User: The target is [Ribosomal protein bS18]-alanine N-acetyltransferase from Gemmatimonadota.

Target sequence: MRLAKPSDISAVHAIEQEVFADPWSTQDFRDCLASDAIFLVVESVEQVAGYVVAIDAADEGEILNLAVAPQSRRHGLGHTLVRRVLEALTGRGARAIYLEVRESNAPARRLYATHGFREVGRRQQYYRRPVEDAIVLRLDA

Starting minibinder: MTGLEEFAERLRKHFSEEVVEKFKKIVEKKGMENFSLKILDRAFRRFIEKYYPDLADLLPDLYQ

Folding the sequences together gives this model.
Amino acid sequence: MRLAKPSDISAVHAIEQEVFADPWSTQDFRDCLASDAIFLVVESVEQVAGYVVAIDAADEGEILNLAVAPQSRRHGLGHTLVRRVLEALTGRGARAIYLEVRESNAPARRLYATHGFREVGRRQQYYRRPVEDAIVLRLDA
Amino acid sequence: MTGLEEFAERLRKHFSEEVVEKFKKIVEKKGMENFSLKILDRAFRRFIEKYYPDLADLLPDLYQ
Repeated sequence: MRLAKPSDISAVHAIEQEVFADPWSTQDFRDCLASDAIFLVVESVEQVAGYVVAIDAADEGEILNLAVAPQSRRHGLGHTLVRRVLEALTGRGARAIYLEVRESNAPARRLYATHGFREVGRRQQYYRRPVEDAIVLRLDA
Repeated sequence: MTGLEEFAERLRKHFSEEVVEKFKKIVEKKGMENFSLKILDRAFRRFIEKYYPDLADLLPDLYQ
């Protein structure tokens, strides 16, 4: 696990495009590197295998994006990404950490539940391509 | 024009200048002014829930 660097963007974006129907752009990832956002990567066999992006404000944190390359799944990398981003957010003073996830994304919901996230709300028709509700999850750190 | 300025113009259709300017200052302090509308919308929803919870029911789809 390490901080992302500019040379990671191509690999990160390739994973993003494989995993999400409405992927972030390369420019979105570059903007994260230029900001105060947390942007961490995990490597497997000397290749970027997953990433997480998070922000904090005051005593709250938000996980904005998290993905593991499909070919690198079943190695606990999702759990590693969650554990490390929570350490980074709490180290910056976050007491409550939020995220949104598609209602249909059962694997992600199970991953976050394992780490103590619980449902605190829903945002009807929040996602647009395709239209779907978001589940709002919160962890009290 | 930054992503934040584009997003702020959309916000002004629904929220007071006080609310919009407070959000802009937070975003600028974090270096997030060039984030996409998608990301800024998520940040704004958290901001409203924290500082202006009575306005949370007014959160429209600001980028559709």

Expert: Every structure and binding effect discussed here is computed, not measured.

User: Does the binder change Ile39Tyr favour or disfavour binding?

Expert: It is predicted to disfavour binding. Ile39, in the binder's third helix, rests against the target's Trp24 and Asp28. The tyrosine candidate has no reliable placement, so its contacts are unknown, but the ring may be too bulky here.

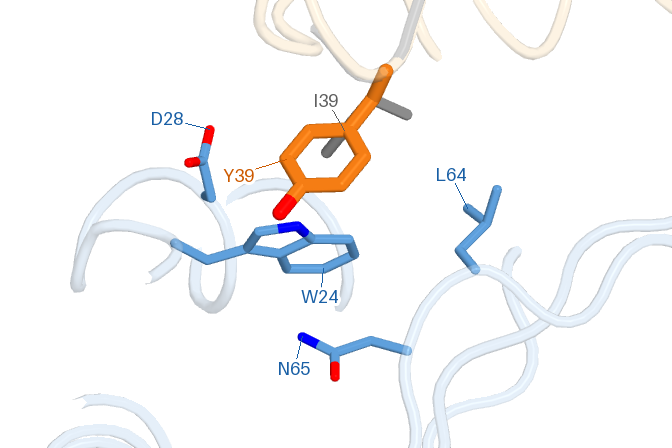
Ile39Tyr overlaid on the earlier pose near target Trp24 and Asp28, with the old side chain gray, the new one orange and target residues blue. Throughout, dashed lines are the polar contacts of just the one model drawn; the text follows the consensus of the predictions, so the two can differ.

User: Does Gly31Asn strengthen the binder's hold?

Expert: Yes, greatly, by prediction. This loop glycine only grazes the target's Ala34 and Ser35, whereas asparagine lies against Ser35 and hydrogen-bonds to Asp36, probably anchoring the loop. Elsewhere, binder Lys30 loses its salt bridge to Asp36, and binder Arg46 trades the target's Glu62 and Glu100 for Glu60 and Tyr98. This candidate becomes the template for further changes.

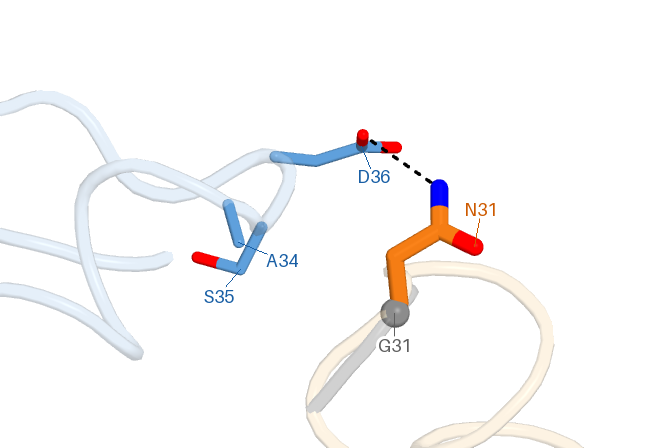
Gly31Asn beside target Ala34, Ser35 and Asp36.

User: True or false: relative to the template, Ser36Asn would favour binding.

Expert: False; predicted binding is about the same. Either residue hydrogen-bonds from the binder's loop to the target's Asp28, so asparagine seems to do the same job despite some contact shifts elsewhere. The template keeps serine.

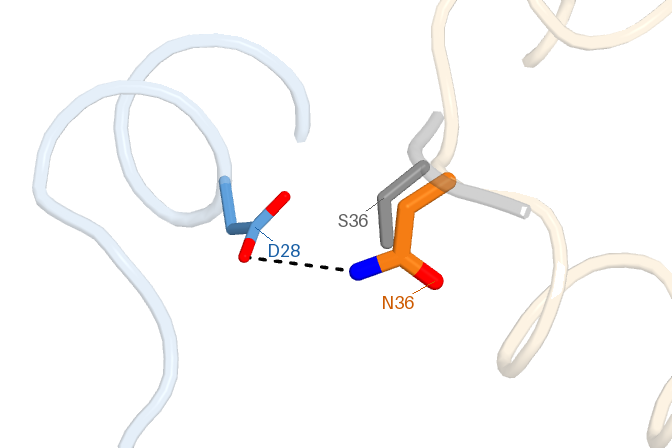
Ser36Asn beside target Asp28.

User: What does Arg42Phe do to the strength of the complex?

Expert: It weakens the modelled complex sharply. From the third helix, Arg42 forms salt bridges with the target's Glu62 and Glu100, hydrogen-bonds to the backbone of Ile63 and Leu64, and leans on Leu64 and Tyr126. The candidate finds no dependable pose, plausibly because phenylalanine offers neither charge nor side-chain hydrogen bonds.

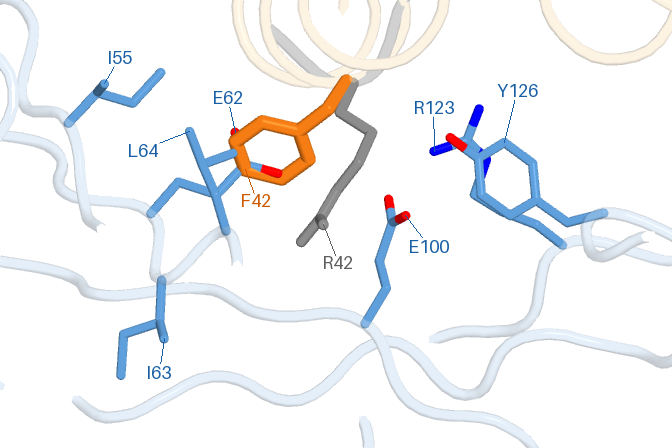
Arg42Phe overlaid on the earlier pose near target Glu62, Leu64 and Glu100.

User: Comment on how Phe35Trp/Arg45Trp affects binding.

Expert: The pair is predicted to disfavour it strongly. The binder's loop residue Phe35 sits against target Asp31, Cys32 and Ser35. Tryptophan keeps these, reaches Ala37, Ile55 and Leu64, and hydrogen-bonds to the Asp31 backbone. In the third helix, Trp45 adds target Tyr126 to arginine's contact with Arg123. However, binder Lys30 and Asn31 both lose their hydrogen bonds to target Asp36. The added bulk may dislodge that anchor, though neither change can be blamed alone.

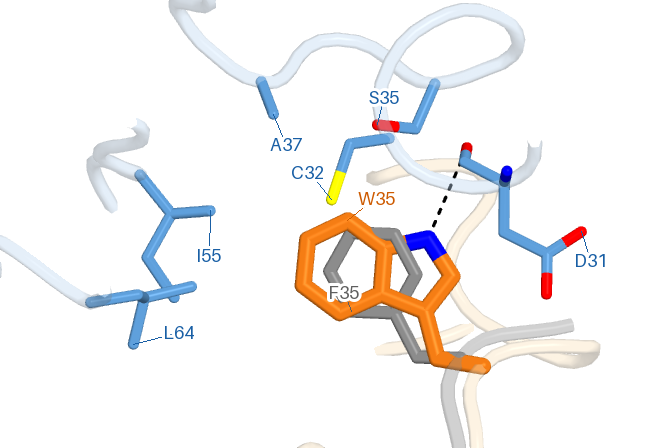
Phe35Trp among target Asp31, Cys32, Ser35, Ala37, Ile55 and Leu64.

User: Does Arg42Asn tighten the binder's grip?

Expert: No, predicted binding gets much weaker, and the candidate cannot be placed with confidence. Asparagine is polar but short and neutral, so it probably cannot replace arginine's links to the target's glutamates and backbone.

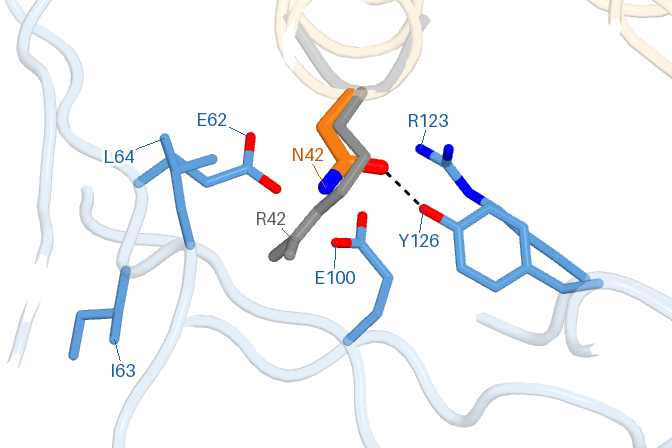
Arg42Asn near target Glu62, Ile63, Leu64 and Glu100.

User: True or false: Arg45Gln would improve on the template.

Expert: False; it is expected to disfavour binding. Binder Arg45 lies against the target's Arg123, putting two positive charges together. Glutamine keeps the contact, removes the like charge and adds a hydrogen bond to Arg123. That looks helpful, so the contacts do not explain the loss.

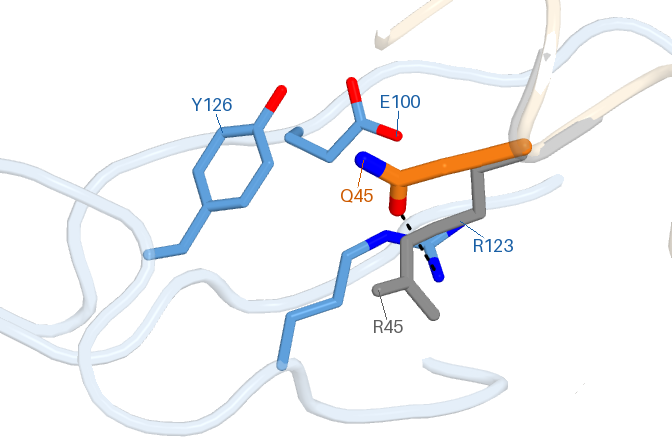
Arg45Gln near target Glu100, Arg123 and Tyr126.

User: How does Arg42Glu affect the strength of the complex?

Expert: It weakens it greatly in the prediction, with no trustworthy pose. A negative charge where arginine paired with the target's Glu62 and Glu100 would likely be repelled.

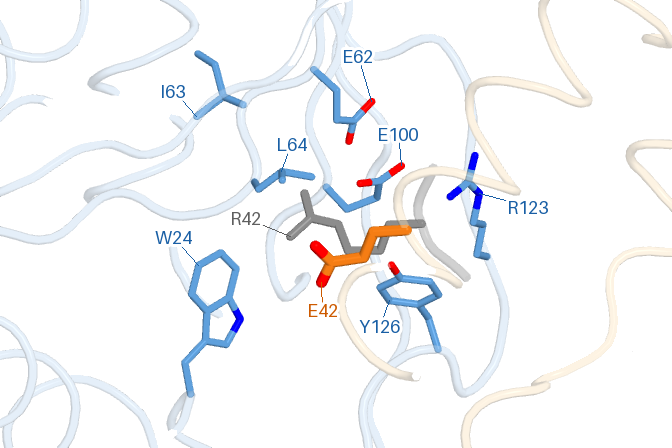
Arg42Glu overlaid on the earlier pose near target Glu62 and Glu100.

User: Is Gln64Ala favourable or unfavourable for binding?

Expert: Neither, by prediction. The binder's C-terminal glutamine only brushes the target's Arg128, and alanine makes no lasting contact, so little seems to be at stake. The template stands.

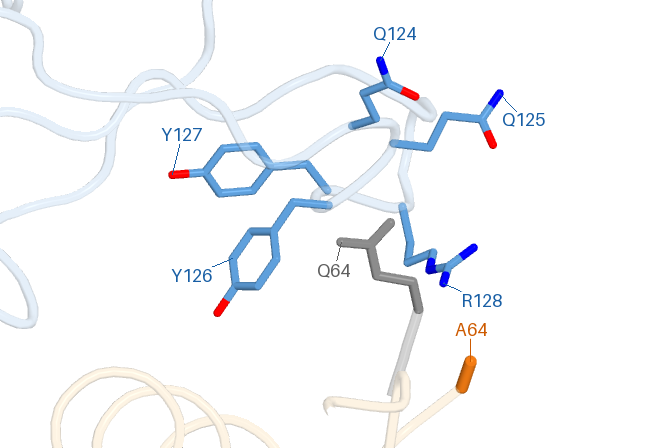
Gln64Ala near target residues Gln124 to Arg128.

User: Does Lys38Trp strengthen binding?

Expert: No, computed binding is far weaker. Lys38, in the third helix, forms a salt bridge with Asp22 in a target loop. Tryptophan gives that up to lie against the target's Trp24, and the aromatic contact apparently cannot replace the charge pair.

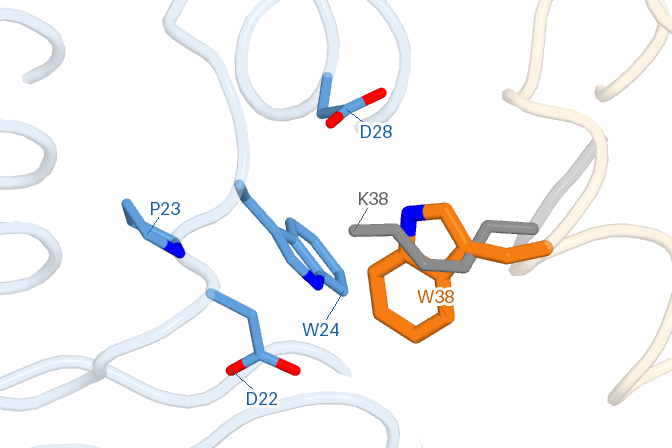
Lys38Trp near target Asp22, Pro23 and Trp24.

User: True or false: Gln64Met would favour binding.

Expert: False; predicted binding is essentially unaffected. Methionine loses glutamine's faint touch on target Arg128 and finds no steady partner, suggesting that this end of the binder contributes little. Glutamine stays.

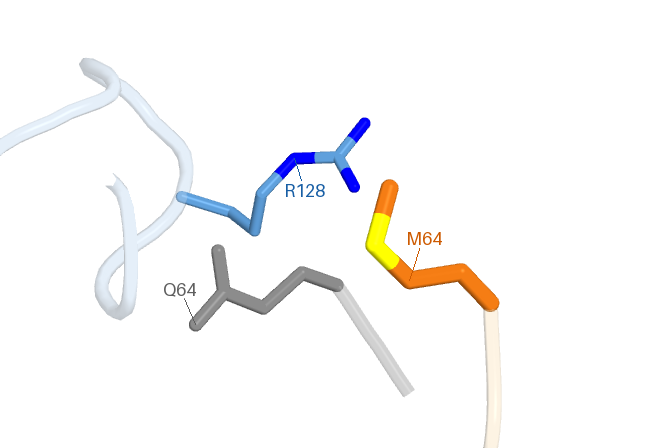
Gln64Met near target Arg128, with the old binder overlaid on the new pose.

User: What does Arg42Asn/Tyr63Lys do to the complex?

Expert: It is predicted to weaken it severely. Asn42 makes just a hydrogen bond to target Tyr126 in place of arginine's network. In the fourth helix, Lys63 reaches the Tyr126 backbone, where the binder's tyrosine had no steady contact. Binder Arg46 swings back to target Glu62 and Glu100, but nothing rescues the candidate. Since Arg42Asn alone does similarly badly, it is the likely cause.

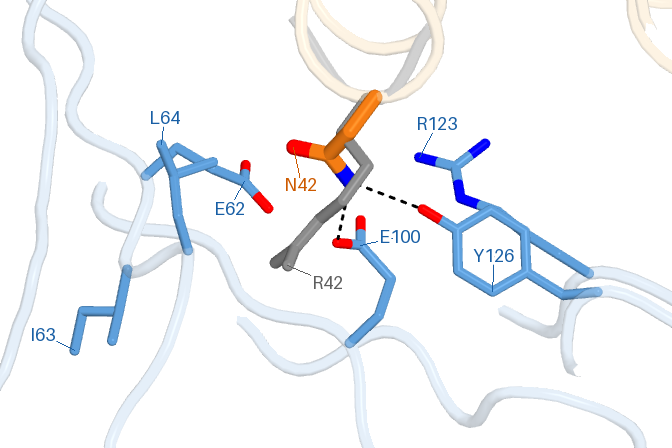
Arg42Asn near target Glu62, Glu100 and Tyr126.

User: Comment on the effect of Lys50Asp on binding.

Expert: It strongly disfavours predicted binding. Lys50, in the third helix, pairs with the target's Asp59 and lies against Glu60. The candidate has no convincing pose, probably because aspartate brings a negative charge to an already acidic patch.

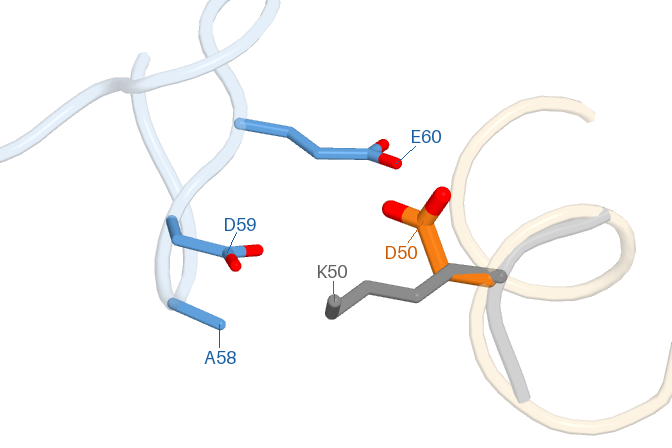
Lys50Asp overlaid on the earlier pose near target Ala58, Asp59 and Glu60.

User: Does Asp61Leu give the binder a firmer hold?

Expert: No, modelled binding stays roughly where it was. Asp61, in the fourth helix, pairs with target Arg128 in the starting design but has no steady contact in the template. Leucine has none either, and it is not adopted.

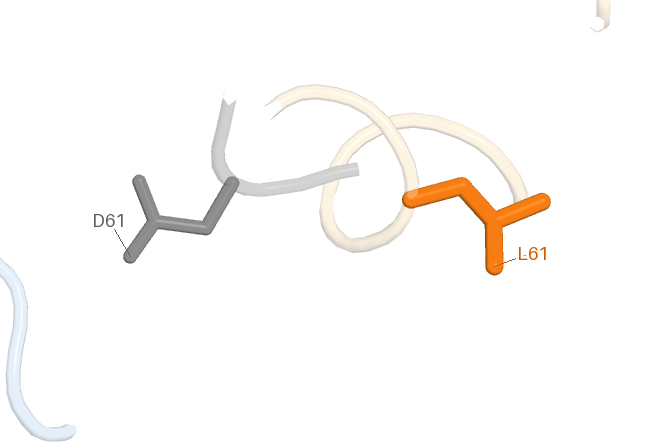
Asp61Leu, with the old binder overlaid on the new pose and no target residue close enough to draw.

User: True or false: Lys30His would bind better than the template.

Expert: False; it is predicted to bind less well. Lys30, at the end of the second helix, lies against target Asp36 and Asp56, forming a salt bridge with Asp56 and a hydrogen bond to its backbone. Of this residue's contacts, only the backbone-to-backbone bond with Asp36 survives with histidine, which is probably too short and too weakly charged. Binder Arg46 also loses its bond to target Tyr98.

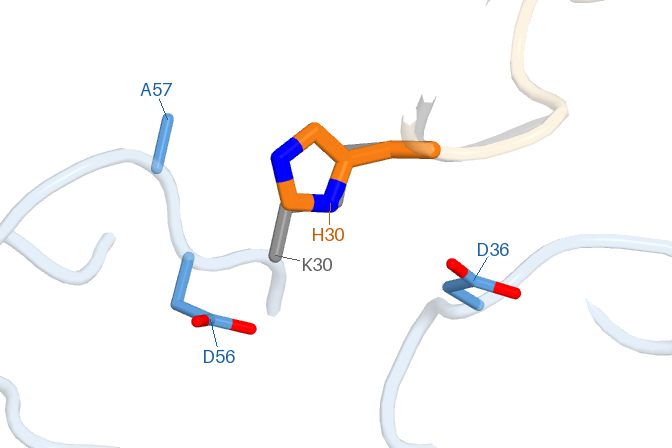
Lys30His near target Asp36, Asp56 and Ala57.

User: What does Asp41Gly/Arg45Tyr do to the strength of the complex?

Expert: Nothing notable, by prediction. In the third helix, glycine loses Asp41's hydrogen bond to target Tyr126, while Tyr45 settles against Arg123 and Tyr126 without arginine's like charge. A loss and a gain may cancel, or both may be minor. Neither change enters the template here.

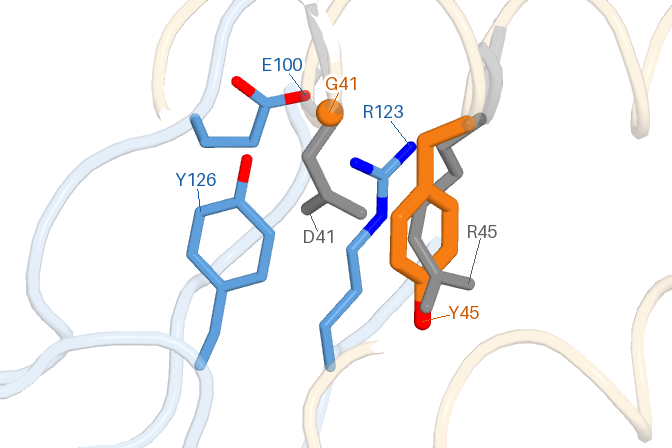
Arg45Tyr and Asp41Gly near target Glu100, Arg123 and Tyr126.

User: Does Lys30Tyr favour or disfavour binding?

Expert: It is expected to disfavour it heavily. Tyrosine retains the backbone bond with target Asp36 and touches Ala57, but loses lysine's links to Asp56, and binder Arg46 switches glutamate partners again. As with histidine, a ring seems a poor substitute for a flexible positive side chain among these aspartates.

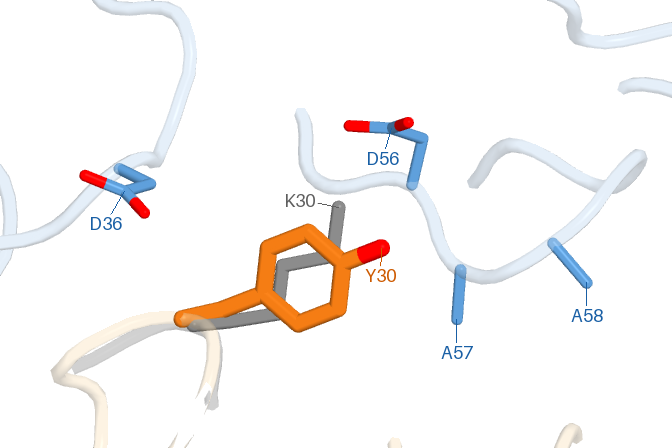
Lys30Tyr near target Asp36, Asp56, Ala57 and Ala58.

User: Does Ala43Ile/Arg45Tyr strengthen the binder's hold?

Expert: Yes, it strengthens predicted binding. Ala43, in the third helix, hardly reaches the target's Ile55 and Glu62, whereas isoleucine makes hydrophobic contact with Ile55. Tyr45 again rests on target Arg123 and Tyr126, relieving the like-charge contact. Binder Lys50 gains a salt bridge to target Glu60, while binder Arg46 loses its bond to Tyr98. Neither change is tested alone, so the credit goes to the pair, and this candidate becomes the template.

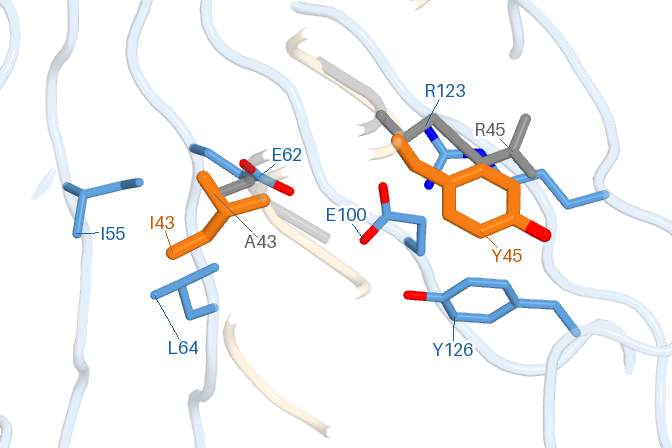
Arg45Tyr and Ala43Ile near target Ile55, Arg123 and Tyr126.

User: Which design is best overall?

Expert: The one carrying Gly31Asn/Ala43Ile/Arg45Tyr, which is predicted to bind far better than the start and has a confidently modelled interface.

Its sequence: MTGLEEFAERLRKHFSEEVVEKFKKIVEKKNMENFSLKILDRIFYRFIEKYYPDLADLLPDLYQ

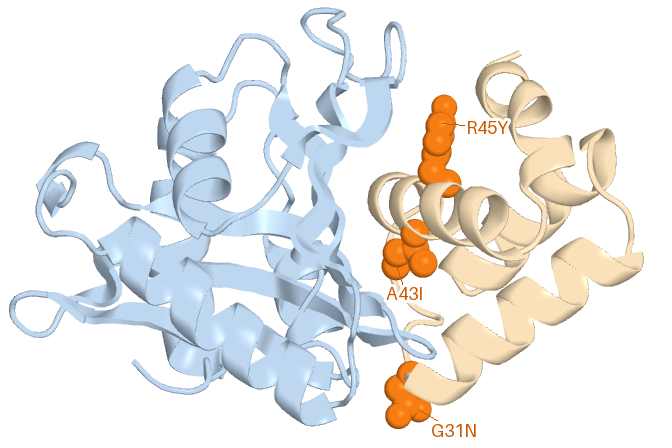
The final complex, with the target pale blue, the binder pale orange and side chains that differ from the start as orange spheres.

User: What does this target want from a binder?

Expert: The predictions favour long, positive side chains facing its acidic residues: binder Lys30 at target Asp56, Lys38 at Asp22, Lys50 at Asp59 and Glu60, and Arg42 at Glu100 and the Ile63 and Leu64 backbone. Every replacement tried at these four positions lowers predicted binding. Binder Arg46 and Glu49, never varied, add salt bridges to target Glu60 and Arg123.

In the binder's loop, the predictions favour asparagine at 31 to hydrogen-bond with target Asp36, and accept serine or asparagine at 36 for target Asp28. Binder Met32, Phe35 and Ile39 supply packing, and Ile43 with Tyr45 is favoured as a pair, covering target Ile55, Arg123 and Tyr126. The changes tried at binder positions 61 and 64 matter little.

The predictions argue against tyrosine at binder position 39, glutamine at 45 and paired tryptophans at 35 and 45. Above all, they argue against putting rings, short neutral groups or acids in place of the binder's positive anchors.